# Mutating a minibinder against a Nocardia DUF5753 protein

The target was a DUF5753 domain-containing protein from Nocardia, and the sequence used may represent one domain of it. The binding site lay across its β-strands and adjoining loops.

Target sequence: MATNAVDVREYPLLGGQTAYAVTRGTHTILVTPPSRISSPTHWEIWRLRSSCTLARARTAAEGIEHAHAILTR

Starting binder, 86 residues: SKENLVPGILEDKDGKLSSVTIDVDELRTSLGSLVKVTKNDGTEIELILKRKVVNDSQSPAGVVFVDKDGNEHYVNVLLSANQRLN

Structure prediction before any mutation:
């Protein structure tokens, strides 16, 4: 197994906001900025290739912490 | 139009992620249609719309494309309230 470390990468989005991808091994969790549809004030944490929200956070940093915790359980 | 552009994160066939922009009207077309996906550097790629993964919250939404070789590309798109995918 080549990677046990958690990696965080930034992805600039249209409109100046940033999404984060938090990866350990083959597992990636996205941390995305607030959406106007269901969570206008909260970041959403969800698995890559999925539309199922795992958690919500008030800040990007909190969202990344949630993603890290999920990946290291 | 410009107001129809939505941001997303594309995973290519090799697992590499990129920030992309897509015209949401193209996502509302029939499955099997060609959709233009634009990367931040302006690179445009055309992919075939294979299926849409939508849940009750409607954001984020998932879309699966295929390329000409049959490889799947997954995009998670960030929609606003007036940009539902059917």
């Amino acid at each position: 197994m080549a990677t046990n470390a958690v990696d965080v990468r930034e992805y600039p989005l249209l409109g100046g906001q940033t999404a984060y991808a938090v990866t350990r091994g083959t597992h990636t969790i996205l941390v995305t900025p607030p959406s106007r549809i269901s969570s206008p004030t909260h970041w959403e944490i969800w698995r890559l290739r999925s539309s199922c929200t795992l958690a919500r956070a008030r800040t990007a940093a909190e969202g990344i912490e949630h993603a890290h915790a999920i990946l290291t359980r | 139009s410009k107001e129809n552009l939505v941001p997303g994160i594309l995973e290519d066939k090799d697992g590499k992620l990129s920030s992309v922009t897509i015209d949401v009207d193209e996502l509302r077309t029939s499955l099997g249609s060609l959709v233009k996906v634009t990367k931040n550097d302006g690179t445009e790629i055309e992919l075939i719309l294979k299926r849409k993964v939508v849940n009750d919250s409607q954001s984020p939404a998932g879309v699966v494309f295929v390329d000409k070789d049959g490889n799947e590309h997954y995009v998670n798109v960030l929609l606003s309230a007036n940009q539902r995918l059917n």

All structures and binding outcomes here were computed predictions, not measurements.

Initially, binder P7, I9 and L17 covered a hydrophobic patch formed by target Y11, L13, A19, L30 and L48. Binder S19 and N40 hydrogen-bonded to the backbone of target P12, while binder E11 and Y74 met target R49. Binder P60, N76 and L78 lay around target L30, T32, P33 and W46.

Each round mutated the parent, meaning the best binder so far, and was compared with it.

## Round 1: L78E

The bottom line on L78E was far poorer predicted binding. The leucine, on binder strand 6, had rested against target T32 and P33, and with glutamate the binder could not be placed reliably. The cost of partly burying a charge was a plausible cause. The starting design remained the parent.

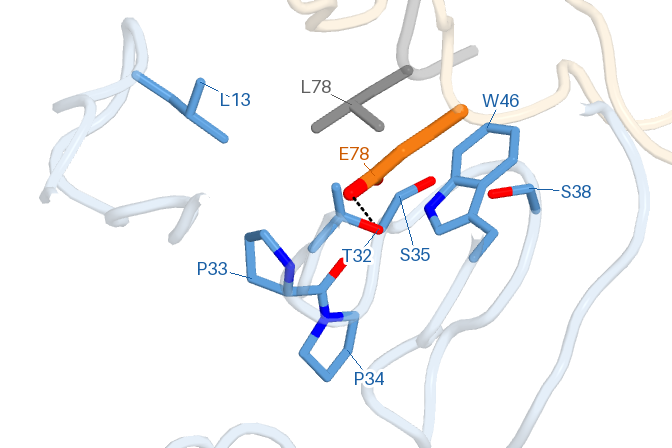
L78E near target T32, P33 and W46, with the old side chain gray, the new one orange and target residues blue. Dashes in these pictures mark polar contacts in a single prediction; the text counts only contacts that most of the models share.

## Round 2: S57P

Against the parent, S57P was logged as a better predicted binder. Neither residue held a steady target contact from this loop position, although binder N76 gained packing against target L48. Proline restricts the backbone and may have favored a useful loop shape. S57P was carried forward.

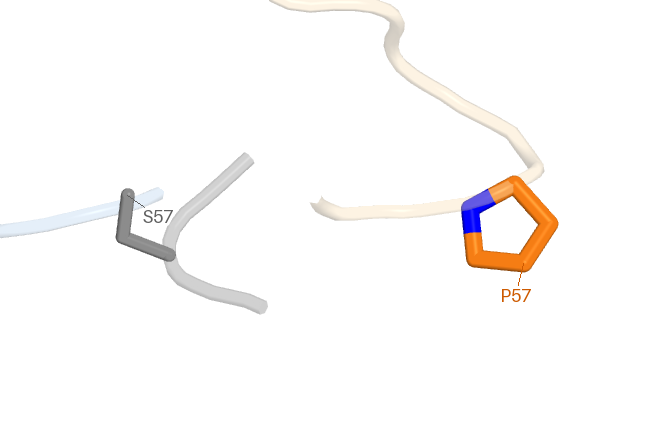
S57P, with the old binder laid onto the new pose and no target residue close enough to draw.

## Round 3: L17Y

With L17Y built in, the binder was predicted to be a far looser partner. The leucine on strand 2 had nestled against target Y11 and L48, whereas the variant had no dependable docking arrangement. Tyrosine may have been too large for that space, and it was dropped.

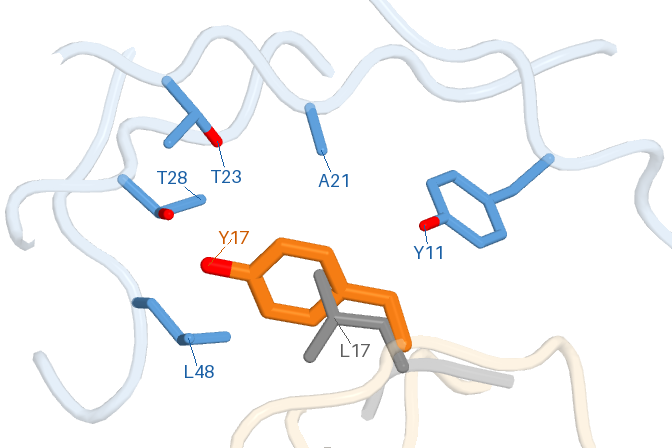
L17Y laid onto the earlier design's pose, beside target Y11, T28 and L48.

## Round 4: L17E and R84F

Per the model, binding moved sharply downward after L17E and R84F. In the parent, L17 met target Y11 and L48, and loop residue R84 leaned on target I37. No trustworthy complex emerged for the variant. A charge on the hydrophobic patch was a reasonable suspect, but the mutations were not tested separately. Neither was kept.

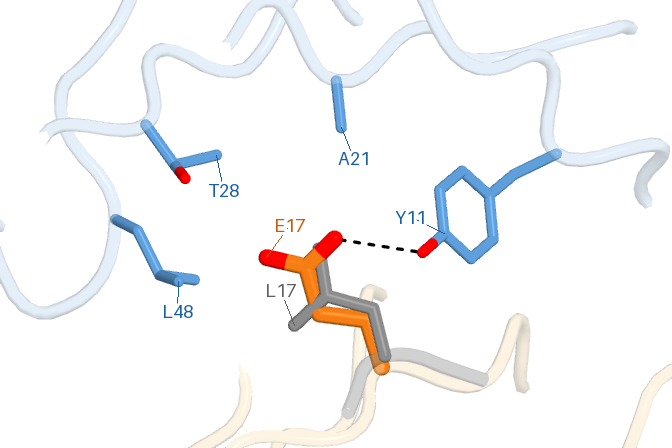
L17E with target Y11, A21, T28 and L48.

## Round 5: P60K

The verdict on P60K was greatly improved predicted binding. In this parent, the proline on strand 5 had no persistent target contact. Lysine formed a salt bridge with target E44, packed against target W46 and T53, and hydrogen-bonded to that threonine.

Its long hydrocarbon stem and charged tip appeared well matched to an aromatic ring beside an acid, outweighing a lost backbone hydrogen bond from binder L79 to target S35. P60K joined S57P in the parent.

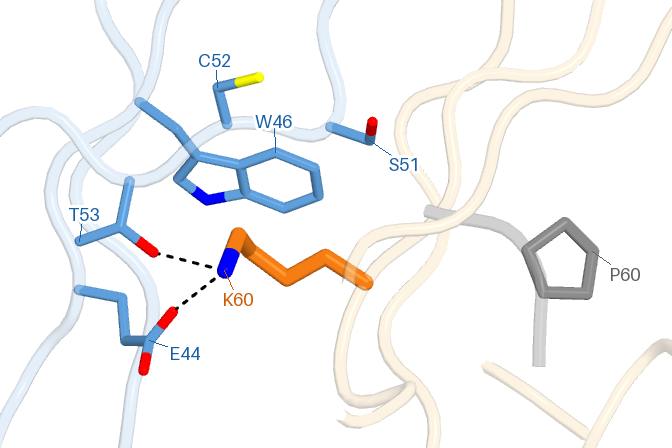
P60K with target E44, W46 and T53, the old binder laid onto the new pose.

## Round 6: L78S

L78S registered as far worse than the parent in predicted binding. Leucine now lay against target T32 and W46, which serine only grazed. The small polar side chain probably left that surface poorly covered, so leucine stayed.

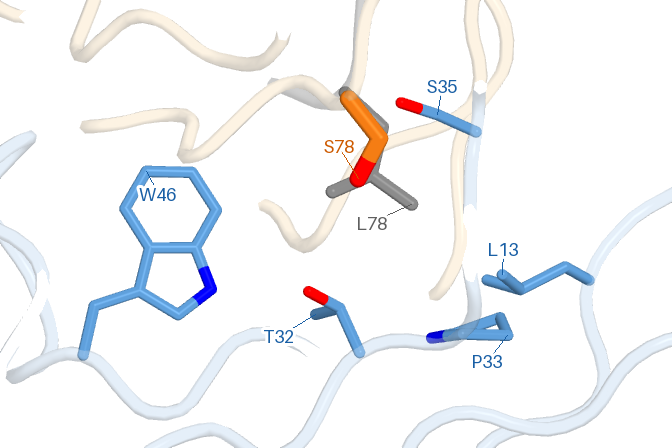
L78S with target T32, P33 and W46.

## Round 7: N76R

Introducing N76R gave the target a much looser partner in the prediction. From strand 6, asparagine had packed against target L30, W46 and L48 and hydrogen-bonded to the backbone of target R47, R49 and S50. Arginine kept only the W46 and S50 contacts.

Binder L78 gained target P33, while binder K60 lost its packing on target T53. The short amide seemed to fit the target backbone in a way the long arginine could not. N76 was retained.

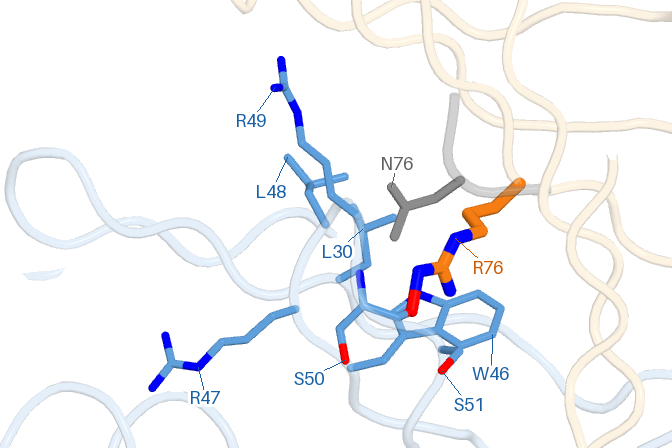
N76R with target L30 and the stretch from W46 to S51.

## Round 8: V54L

Modelled binding moved downward after V54L. Both side chains, on strand 4, only brushed target S51. Binder N55 and K60 gained hydrogen bonds to that serine's backbone, and binder L78 reached target P33. These gains did not explain the decline, and the mutation was set aside.

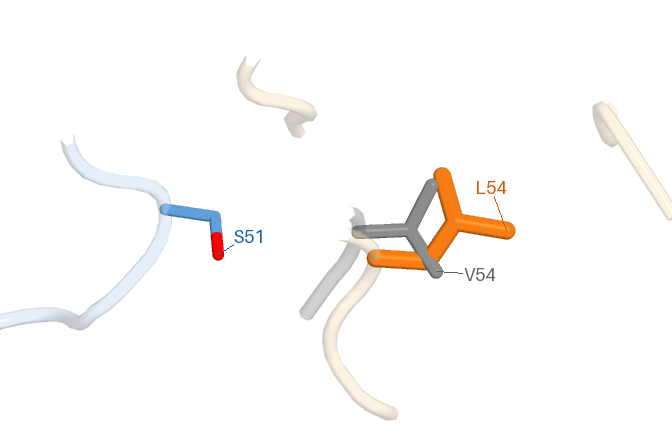
V54L beside target S51.

## Round 9: A61S

For A61S, the result was far poorer predicted binding. The alanine on strand 5 had lightly touched target W46, S50 and S51, and serine kept only a glancing contact with W46. So small a change hardly accounted for the loss, though a hydroxyl without a partner might have contributed. Alanine stayed.

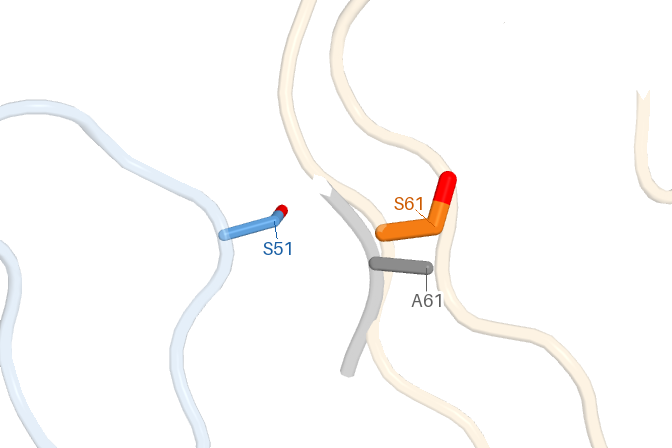
A61S beside target S51.

## Round 10: K60N

Compared with the parent, K60N came out far worse in computed binding. Asparagine still packed against target W46, but the salt bridge to target E44 became a hydrogen bond and the contacts with target T53 disappeared. This suggested that lysine's charge and reach mattered, and K60 was kept.

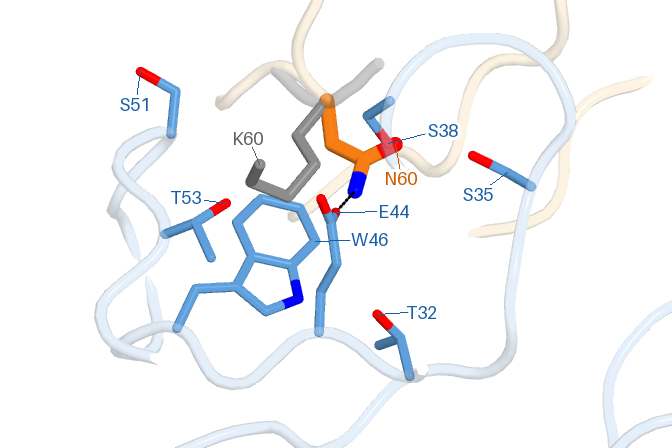
K60N with target E44, W46 and T53.

## Round 11: E11M and L17I

Carrying E11M and L17I, the binder was expected to hold the target far more loosely. Methionine on strand 1 preserved packing against target L48 but gave up the salt bridge to target R49. Isoleucine kept target Y11 and L48 and added T28.

Elsewhere, binder N55 gained a hydrogen bond to the backbone of target S51, and binder K60 lost packing on target T53. The missing charge pair was a likely contributor, although it was not isolated. The parent stood.

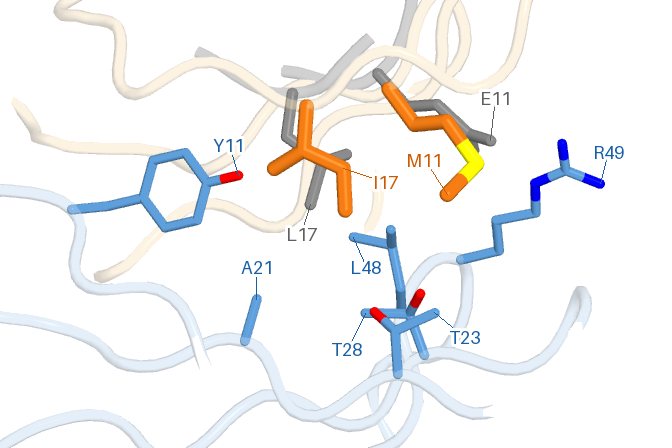
E11M and L17I with target Y11, T28, L48 and R49.

## Round 12: Y74L

In the model, binding fell steeply after Y74L. The tyrosine on strand 6 had lain against target R49, and the leucine variant found no convincing bound position. An aromatic ring offers arginine a broad, electron-rich face, which leucine presumably could not replace. Y74 stayed.

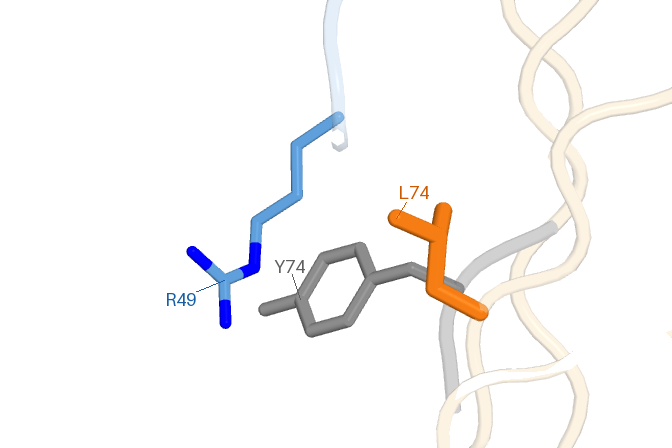
Y74L beside target R49.

## Round 13: V53T and N55S

The bottom line on V53T with N55S was improved predicted binding. Position 53, on strand 4, skimmed target S51 before and after. In the adjoining loop, N55 had packed against that serine, while S55 scarcely reached it. Binder N76 also lost its hydrogen bond to the backbone of target S50.

The contacts did not explain the gain, and neither mutation could be credited alone. Both were carried forward alongside S57P and P60K.

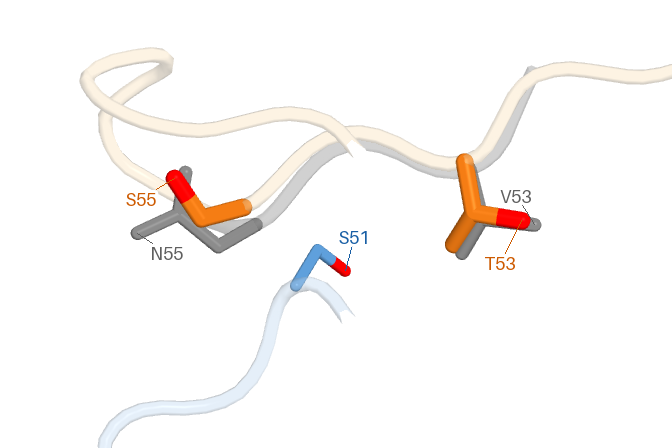
V53T and N55S beside target S51.

## Round 14: S18W and N76L

S18W with N76L was logged as worse than the parent in predicted binding. Position 18 stayed at the fringe of target Y11. Leucine at 76 kept target L30 and W46 but lost L48 and the hydrogen bonds to the R47 and R49 backbone, which its side chain cannot make.

Binder I9 traded target A19 for L13, binder L17 traded target L48 for T28, and binder E11 gained a hydrogen bond to T28. Binder N40 lost its bond to target P12. The missing backbone bonds may have driven the decline, but the mutations' effects could not be separated. Neither was kept.

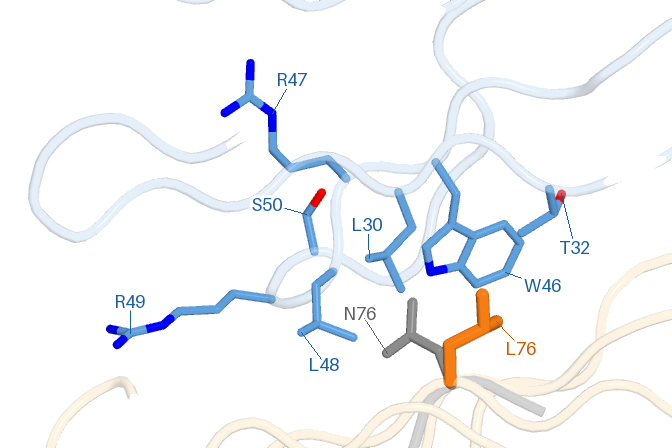
N76L with target L30, W46, R47, L48 and R49.

## Round 15: A61I

Building in A61I made the binder a far looser predicted partner. Alanine's light touches on target W46, S50 and S51 gave way to no lasting contact, although binder S55 gained packing on target S51 and binder N76 regained its bond to the target S50 backbone. The branched side chain may have disturbed the local fit, but the contacts left the cause unclear. The parent was unchanged.

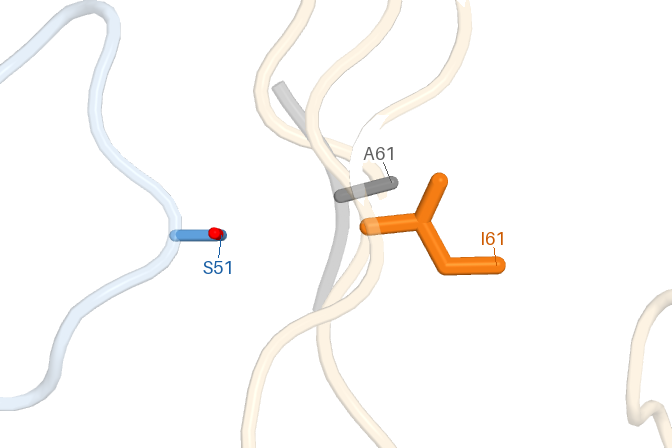
A61I beside target S51.

## Round 16: Y74M

Per the model, binding dropped sharply after Y74M. Methionine still packed against target R49, so contact alone did not explain the result. Together with Y74L, it suggested a need for tyrosine's ring or hydroxyl, and tyrosine was retained.

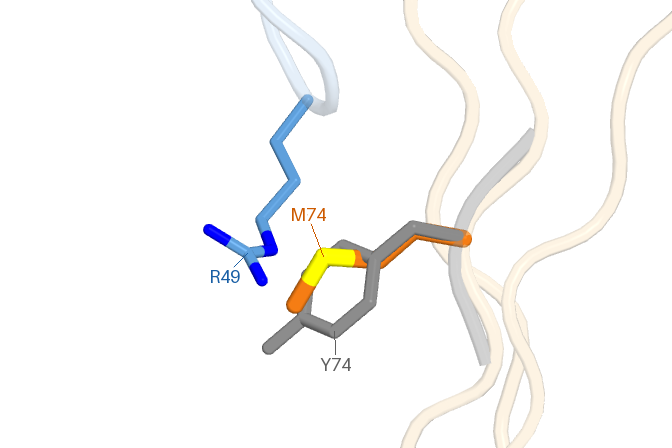
Y74M beside target R49.

## Round 17: A61L and L78I

The outcome for A61L with L78I was much poorer predicted binding. Leucine at 61 grazed only target W46, losing the light contacts with S50 and S51. Isoleucine at 78 kept target T32 but lost W46.

Binder S55 gained hydrogen bonds to target S51, while binder K60 came close to the like-charged target R56. Lost packing and repulsion could both have contributed, with neither mutation isolated. Both were discarded.

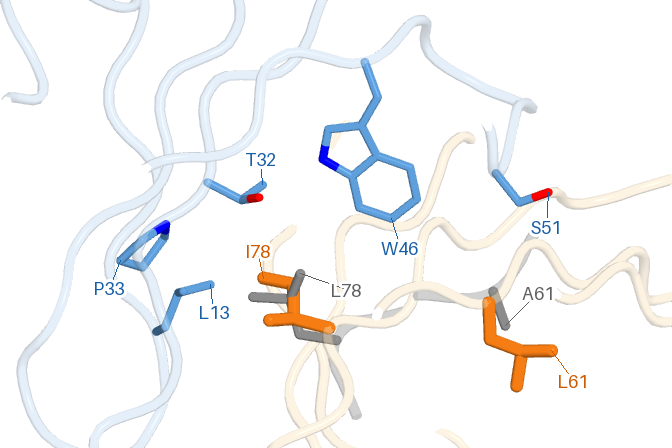
A61L and L78I with target T32, W46 and S51.

## Round 18: E11D and N76W

Set against the parent, E11D with N76W was computed to bind far worse. Aspartate preserved the salt bridge with target R49. Tryptophan lay against target L13, T32, P33 and W46, giving up asparagine's contacts with target L30 and L48 and its backbone hydrogen bonds.

Packing shifted widely, with gains at target L14, L48 and S35 and losses for binder I9, L17 and L78. The bulky ring probably rearranged the interface, though a cost from the shorter acid could not be excluded. The parent stood.

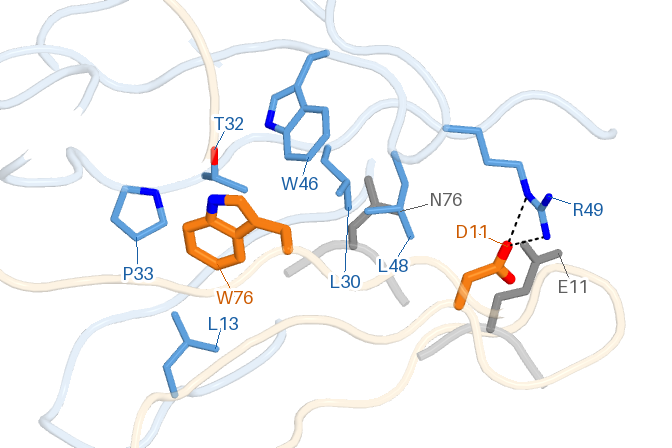
E11D and N76W with target L13, T32, P33, W46 and R49.

## Round 19: P57E and V77L

With P57E and V77L installed, the binder was predicted to be an essentially unchanged partner. Proline, which by now rested on target I37 and S38, gave way to a glutamate that paired with target R56. Position 77 had only marginal contact with target W46 either way.

Binder N76 regained its bond to the target S50 backbone, and binder L78 lost target W46. Gains and losses may have cancelled, and the parent was kept.

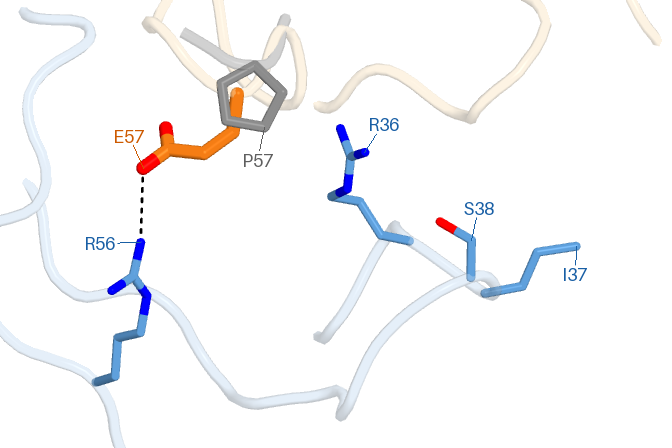
P57E with target R36, I37, S38 and R56.

## The final design

The best design came from round 13 and carried V53T, N55S, S57P and P60K. It was predicted to bind far better than the start, and its interface was modelled with confidence.

Final sequence: SKENLVPGILEDKDGKLSSVTIDVDELRTSLGSLVKVTKNDGTEIELILKRKTVSDPQSKAGVVFVDKDGNEHYVNVLLSANQRLN

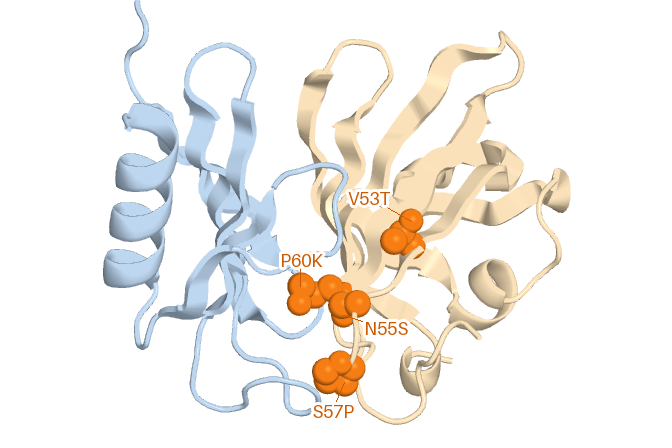
The final complex, with the target pale blue, the binder pale orange and side chains that differ from the start as orange spheres.

## What this target wants from a binder

The predictions favored close-fitting side chains around target W46. At binder position 60, lysine gave the largest gain, reaching target E44 and T53 while lying against the tryptophan. At 76, asparagine combined packing with hydrogen bonds to the target backbone, and every variant that replaced it fared worse. At 78, leucine covered target T32 and W46 and was strongly preferred over glutamate or serine.

Beside target R49, the predictions favored tyrosine at binder position 74 over leucine or methionine. An acid at 11 supplied a salt bridge, although its value was never tested alone. Binder L5, P7, I9, L17 and T21 covered the hydrophobic surface around target Y11, L13 and L14, while binder S19 and N40 bonded to the target P12 backbone. Of that group only L17 was mutated, and no variant replacing it matched its parent.

Near the edge of the interface, the predictions favored proline over serine at binder position 57, the T53 and S55 pair, valine at 54 and a small nonpolar alanine at 61. They argued against charged or small polar residues on the hydrophobic contacts, extra bulk at 17, 61 or 76, and treating a residue as free to change simply because it made little contact with the target.